Scientist: The target is the anaerobic ribonucleoside-triphosphate reductase activating protein from Sinomicrobium pectinilyticum.

Target sequence: MRNIYSITPFTLLDYPGYPACIIWFAGCNMRCSYCYNPDIVLGKGRLTYAGALDFLRSRRGLLEGVVLSGGECLLHTSVLEFASRVKDLGFLIKVDTNGSRPDVLKALVEESLADYVSLDFKALPDREIAVTGGEYFEDFSKCLNLLLDGSVTFEVRTTVHSGLLQSHDLLRMSFFLAQKGYSGVYYLQKFQRNVLTLGEPGPDREGIDLAALEASPLSIQIRG

Starting minibinder: MTIVERIIKFLKDELTKVEEKLHRRAREGINDDETRRLKRLEERLMYALFAFIIIKKVLDELNQ

This is the structural model for those sequences.
Amino acid sequence: MRNIYSITPFTLLDYPGYPACIIWFAGCNMRCSYCYNPDIVLGKGRLTYAGALDFLRSRRGLLEGVVLSGGECLLHTSVLEFASRVKDLGFLIKVDTNGSRPDVLKALVEESLADYVSLDFKALPDREIAVTGGEYFEDFSKCLNLLLDGSVTFEVRTTVHSGLLQSHDLLRMSFFLAQKGYSGVYYLQKFQRNVLTLGEPGPDREGIDLAALEASPLSIQIRG
Amino acid sequence: MTIVERIIKFLKDELTKVEEKLHRRAREGINDDETRRLKRLEERLMYALFAFIIIKKVLDELNQ
Repeated sequence: MRNIYSITPFTLLDYPGYPACIIWFAGCNMRCSYCYNPDIVLGKGRLTYAGALDFLRSRRGLLEGVVLSGGECLLHTSVLEFASRVKDLGFLIKVDTNGSRPDVLKALVEESLADYVSLDFKALPDREIAVTGGEYFEDFSKCLNLLLDGSVTFEVRTTVHSGLLQSHDLLRMSFFLAQKGYSGVYYLQKFQRNVLTLGEPGPDREGIDLAALEASPLSIQIRG
Repeated sequence: MTIVERIIKFLKDELTKVEEKLHRRAREGINDDETRRLKRLEERLMYALFAFIIIKKVLDELNQ
């Protein structure tokens, strides 16, 4: 079974402070127009778990972390067994997720298979179809509650494109997070320009208006 | 810190800087000769870092 699209063999940025690799799982259940990984979202897996585990064995003692990412790695319930095998090799695991699979995330957390979670907050209900092509907010809310109620360190981040999310949308999203009890940094990532994307998001005409976000109850940090 | 530990820290710091430059260039859609140079530099720094991690482990074993 070939669930893995590719491996980024080294990063110091995607798991901050830890030399890590990124395992890019094939497929996603969302169709975000700004997604710059269309080949991963639409493509087939190219690597087996056994092949990825062989790579990780060759990096024991050199890498410290493994990032499970991709389109959406939690589409694959088999990720639970893979993560268990990765933990057995002695790696820290960071999970990147769009929050659409609270059942799989719950299992990862309960089995102590995730050391860090990056939870992507795509949009509030009034904008989610425009951003993702579907309705995922209820599942996202469940993932957020799960992480807030648990002990796993996590962060929330949002990719910003001015044609999809305005500053008032971002402000409302930050209040939602705070009302649920989130107190961490809310990361905003800039849309990538001049690259192939999954959809046609339109021109990104304006940057993030930080003055409009001053009313936010959260510390907001822009990446990119 | 030992000399080996200082070298490891230096290599991690330089790798982080190179990776940040590559991320900025990727966000702007830039894939020119400088991007290719930075990718090669990243690979060389990574292998240097791995070599010094191994050296440190050997030195630690010799001191037990």

Colleague: All the structures and outcomes here are computed predictions, untested by experiment.

Scientist: In what direction, if any, would T16I/E20R, in the binder's first helix, move predicted binding?

Colleague: Upward, and this variant becomes the parent, the design that new swaps build on. T16 only grazes the target's loop residues L12 and L13, whereas I16 rests against L12, which the binder's K12 now reaches too. R20 lies against L13, as E20 did. A nonpolar side chain plausibly suits that leucine better than threonine does, but the swaps come together, so neither can take the credit alone.

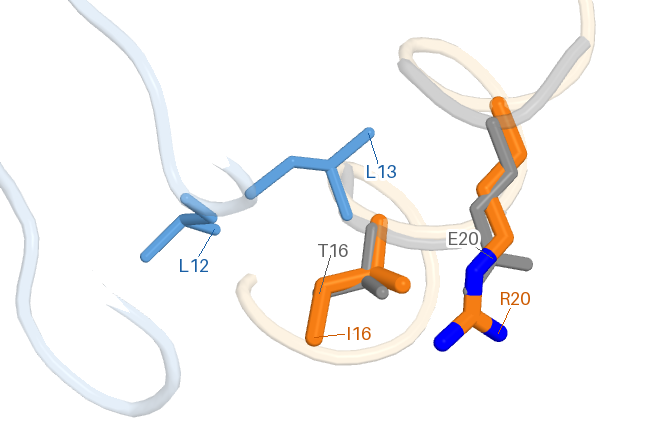
T16I/E20R beside target L12 and L13, with old side chains in gray, new ones in orange and target residues in blue. Each close-up shows one of several predicted models, with close polar atoms joined by dashes; the text follows the consensus of the predictions, so the two can differ.

Scientist: Is modelled binding better after E19D, in the same helix, or not?

Colleague: Not. It's far worse, so the parent stays. The binder's E19 lies along the target's T11 and L13, hydrogen bonding to T11 and the backbone of L12, despite the like charge of target D14 nearby. D19 keeps only the L13 contact. The binder's K12, R20 and F50 also lose touch with target L12, L13 and R59, respectively. Aspartate has the same charge but is one carbon shorter, so reach seems to matter.

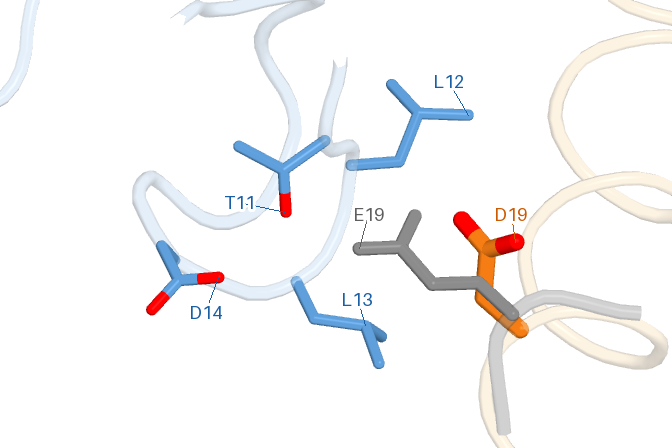
E19D with target T11, L12, L13 and D14.

Scientist: Does E19R/F50M leave predicted binding unchanged?

Colleague: No, it drops sharply. The variant has no reliable placement on the target, so I can't describe new contacts. It gives up the glutamate that bonds to the loop, along with a ring in the binder's second helix that sits against target F10, R59, L62 and L63. Arginine might look attractive near target D14, but it can't accept hydrogen bonds as a carboxylate does. Either swap could be responsible.

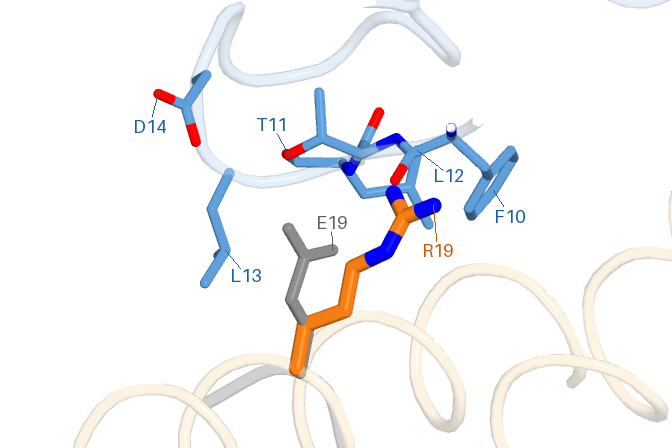
E19R near target F10 through D14, with the variant superimposed on the earlier design's pose.

Scientist: Is the I16T/H23F variant expected to be a stronger or weaker binder than the parent?

Colleague: Weaker. Back at threonine, position 16 merely brushes the target's L12 and L13. Farther along the first helix, H23 leans on target L13, but F23 loses that contact and only skims Q192. Both swaps loosen contact with the leucines, which may explain the decline, though I can't divide the blame.

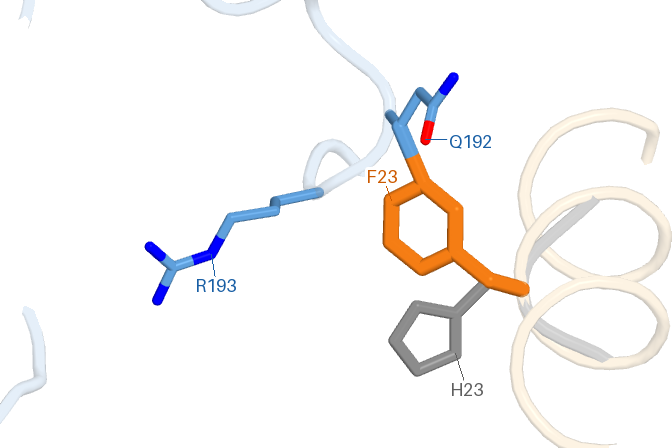
H23F near target Q192 and R193, with the old binder superimposed on the new pose.

Scientist: Does the E28M/F50G variant lose predicted affinity?

Colleague: Yes, a great deal, and its position on the target becomes uncertain. In the parent, E28 at the end of the first helix makes only glancing contact with target R193 and N194, while F50 is well engaged with the hydrophobic patch around target F10. Glycine removes that ring and tends to destabilize helices. I suspect F50G, but it isn't tried alone.

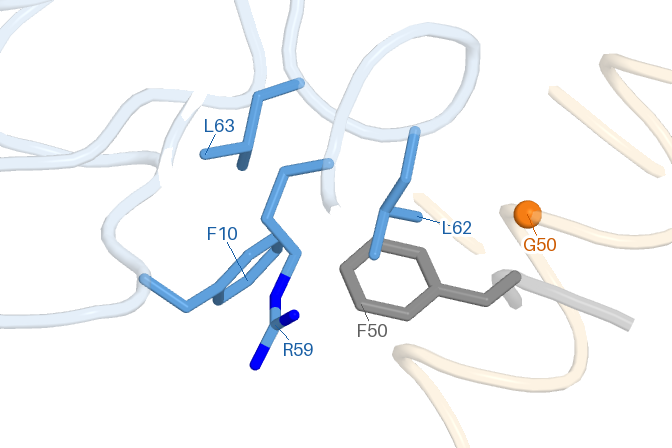
F50G with target F10, R59, L62 and L63.

Scientist: Which way, if at all, would M46V in the second helix move computed binding?

Colleague: Upward, and V46 is carried into the new parent. Methionine and valine both touch the target's F10, so the contacts don't explain the gain. Perhaps a compact, branched side chain fits beside that ring more neatly than a long, flexible one.

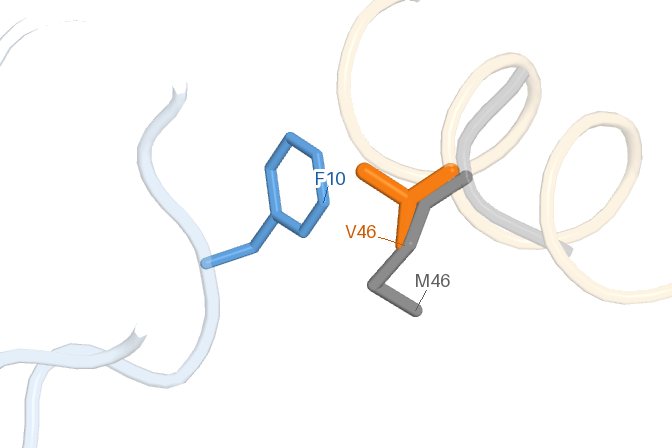
M46V beside target F10.

Scientist: Is predicted binding better after E19I/R27T, or not?

Colleague: Not. It's much worse, with no dependable binding pose. Isoleucine can't make the side-chain hydrogen bonds of E19. The parent's R27, late in the first helix, lies against target K190 and Q192 and bonds to the backbone of G224, despite sharing K190's positive charge. Threonine is probably too short for that, but with E19 also gone, its own cost is unknown.

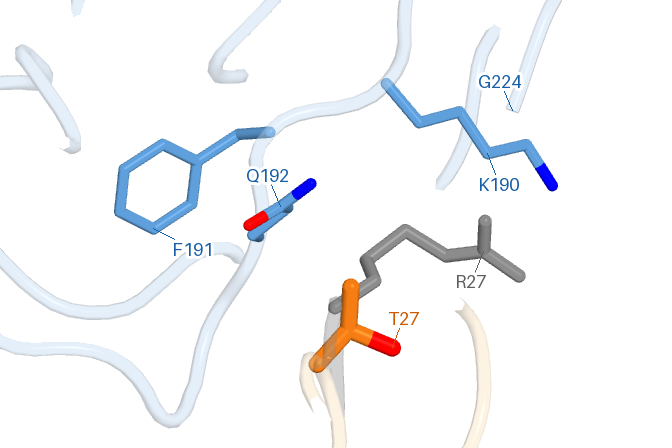
R27T with target K190, F191, Q192 and G224.

Scientist: Does I53M, in the second helix, leave modelled binding unchanged?

Colleague: No, it goes down. Either side chain meets the target's L62, so the contacts offer no clear reason. Isoleucine's stiffer, branched shape may simply match that leucine better.

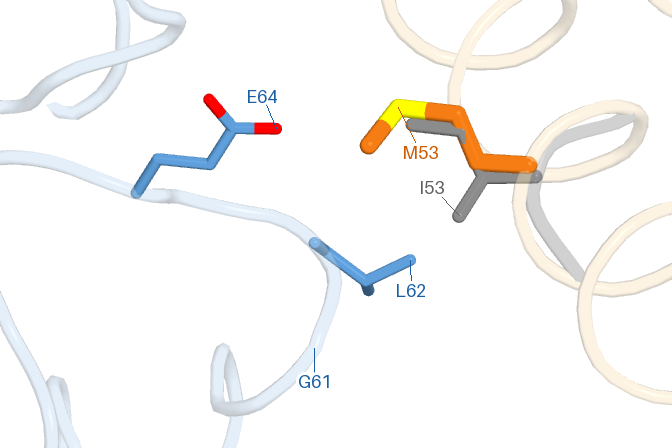
I53M with target G61, L62 and E64.

Scientist: Is the E19M variant predicted to bind more strongly or more weakly than the parent?

Colleague: Far more weakly. M19 spreads along the target's F10, T11, L12 and L13, and the binder's K12 and H23 pick up target P19 and G224. But the glutamate's hydrogen bonds are gone, and binder F50 slips away from target R59. Aspartate has the charge without the length, and methionine roughly the length without the charge. The site appears to need a carboxylate that reaches the loop.

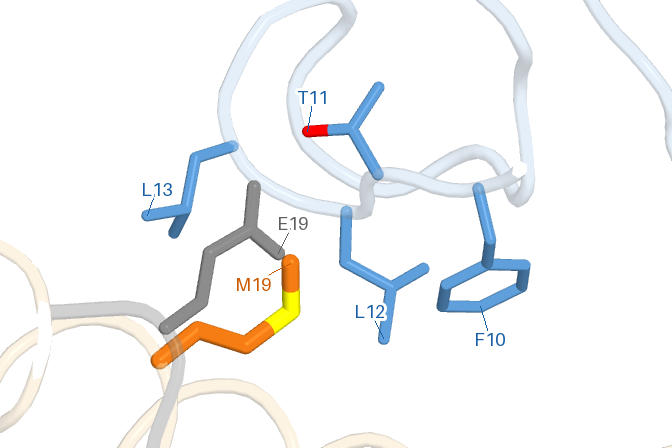
E19M with target F10, T11, L12 and L13.

Scientist: Does the K57H variant lose computed affinity?

Colleague: No, it's about preserved, and the parent keeps K57. That lysine, late in the second helix, rests against the target's G61, while histidine hydrogen bonds to G61's backbone. The bond brings no clear gain, perhaps because at the edge of the interface it only replaces one to water.

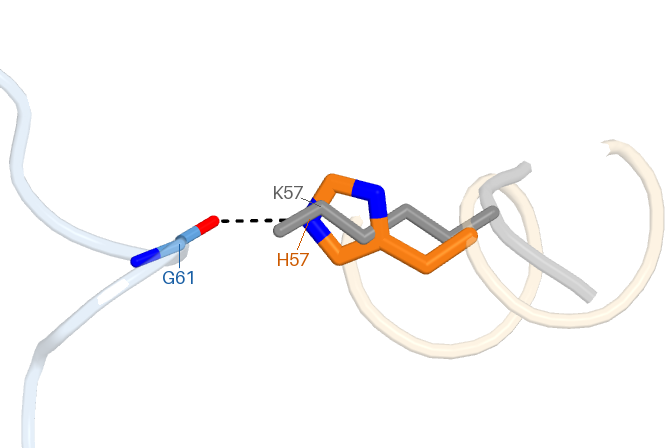
K57H beside target G61.

Scientist: In what direction, if any, would I16L shift predicted binding?

Colleague: It stays about where it is, so I16 remains. Leucine keeps the contact with target L12 and adds L13, and the binder's E19 gains a hydrogen bond to the L13 backbone. Those additions make no evident difference. Either hydrophobic side chain seems adequate here.

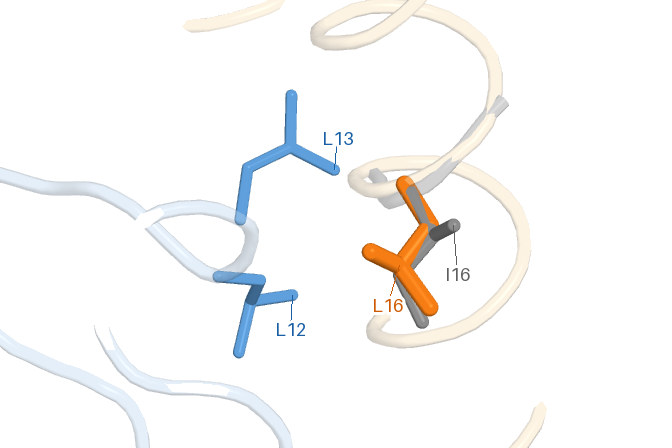
I16L beside target L12 and L13.

Scientist: Is binding expected to be better after E19H/E42V, or not?

Colleague: Not. It's far worse. H19 touches target F10 and L13 but makes none of the glutamate's hydrogen bonds. In the second helix, E42 just grazes F10, and V42 has no lasting contact with the target. Binder H23 gains target G224, while R20 loses L13 and F50 loses R59. The other swaps at 19 make the histidine the likelier cause, though this pair doesn't isolate it.

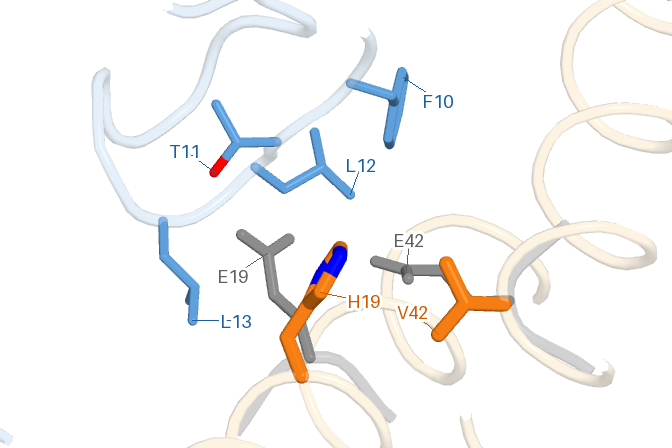
E19H/E42V with target F10, T11, L12 and L13.

Scientist: Does L15V/I16T leave predicted binding unchanged?

Colleague: No, it falls. In the first helix, V15 still meets target F10 and L12, as L15 does, while T16 again has only a faint hold on L12 and L13. Both variants that restore threonine fare worse, which fits a preference for a larger nonpolar residue at 16. Each carries another swap, though, and here the shorter valine may contribute.

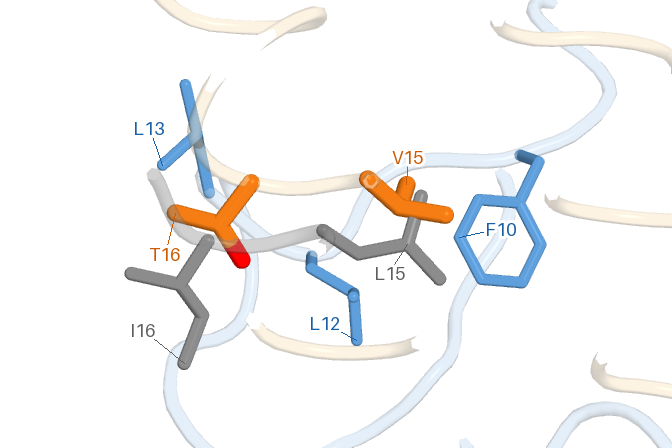
L15V/I16T with target F10, L12 and L13.

Scientist: Is the V46A variant modelled as a stronger or weaker binder than the parent?

Colleague: Much weaker. Alanine still touches target F10, but binder F50, a helical turn away, loses target R59. With methionine also behind valine, I infer a preference for intermediate size: alanine probably leaves a gap, and methionine may be awkward to accommodate.

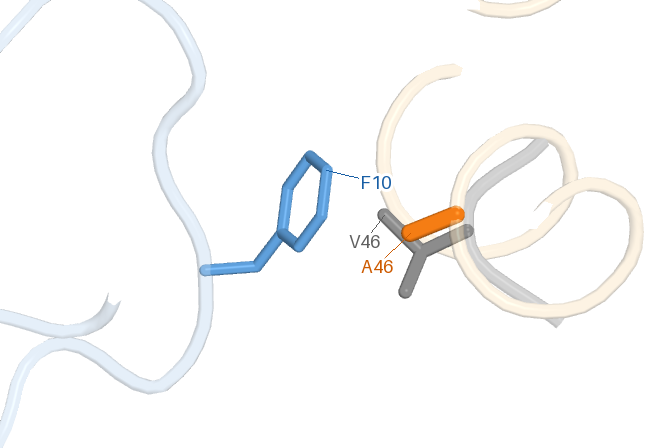
V46A beside target F10.

Scientist: Does the E42F variant lose predicted affinity?

Colleague: No, it gains affinity, and F42 is kept. Where glutamate hardly reaches target F10, phenylalanine settles against it. The binder's E19 also adds a hydrogen bond to the backbone of target L13, and R27 comes to rest on target G224. A large aromatic side chain plausibly covers a part of F10 that neither glutamate nor valine engages well.

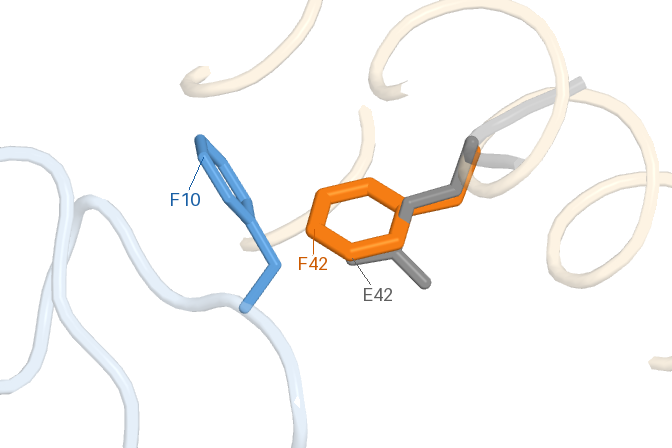
E42F beside target F10.

Scientist: Which design comes out best overall?

Colleague: The one carrying T16I/E20R/E42F/M46V. It is predicted to bind far better than the starting design, with a confidently modelled interface.

Final sequence: MTIVERIIKFLKDELIKVERKLHRRAREGINDDETRRLKRLFERLVYALFAFIIIKKVLDELNQ

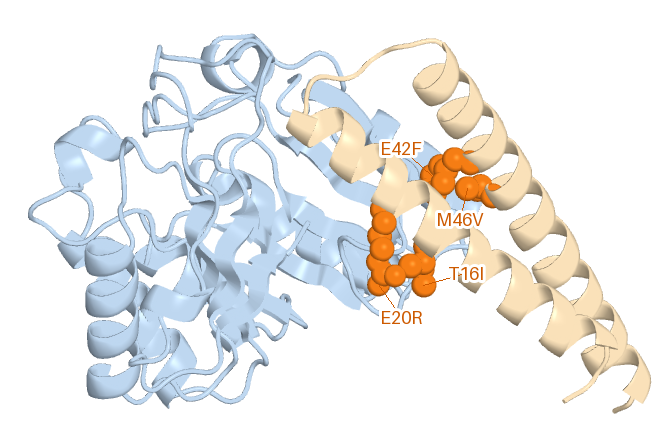
The whole final complex, with the target in pale blue, the binder in pale orange and side chains that differ from the start as orange spheres.

Scientist: So what does this target want from a binder?

Colleague: The predictions favor a polar anchor surrounded by well-fitted hydrophobic side chains. The anchor is binder E19, bonding to target T11 and the backbone of L12 and L13. Beside it, isoleucine or leucine at 16 covers target L12, while R20 and H23 flank L13.

Target F10 is enclosed by the binder's L15, F42, V46, L49 and F50, with an aromatic ring favored at 42 and a compact branched residue at 46. F50 also bridges to target R59, L62 and L63, and binder I53 and I54 cover L62. At the edges, binder R27 and E28 meet the target's Q192 to N194 loop, and position 57 takes lysine or histidine.

The predictions argue against replacing E19, even with aspartate, and against alanine or methionine at 46 and methionine at 53. Threonine at 16 and the removal of F50 also look unfavorable, though that evidence comes only from paired swaps.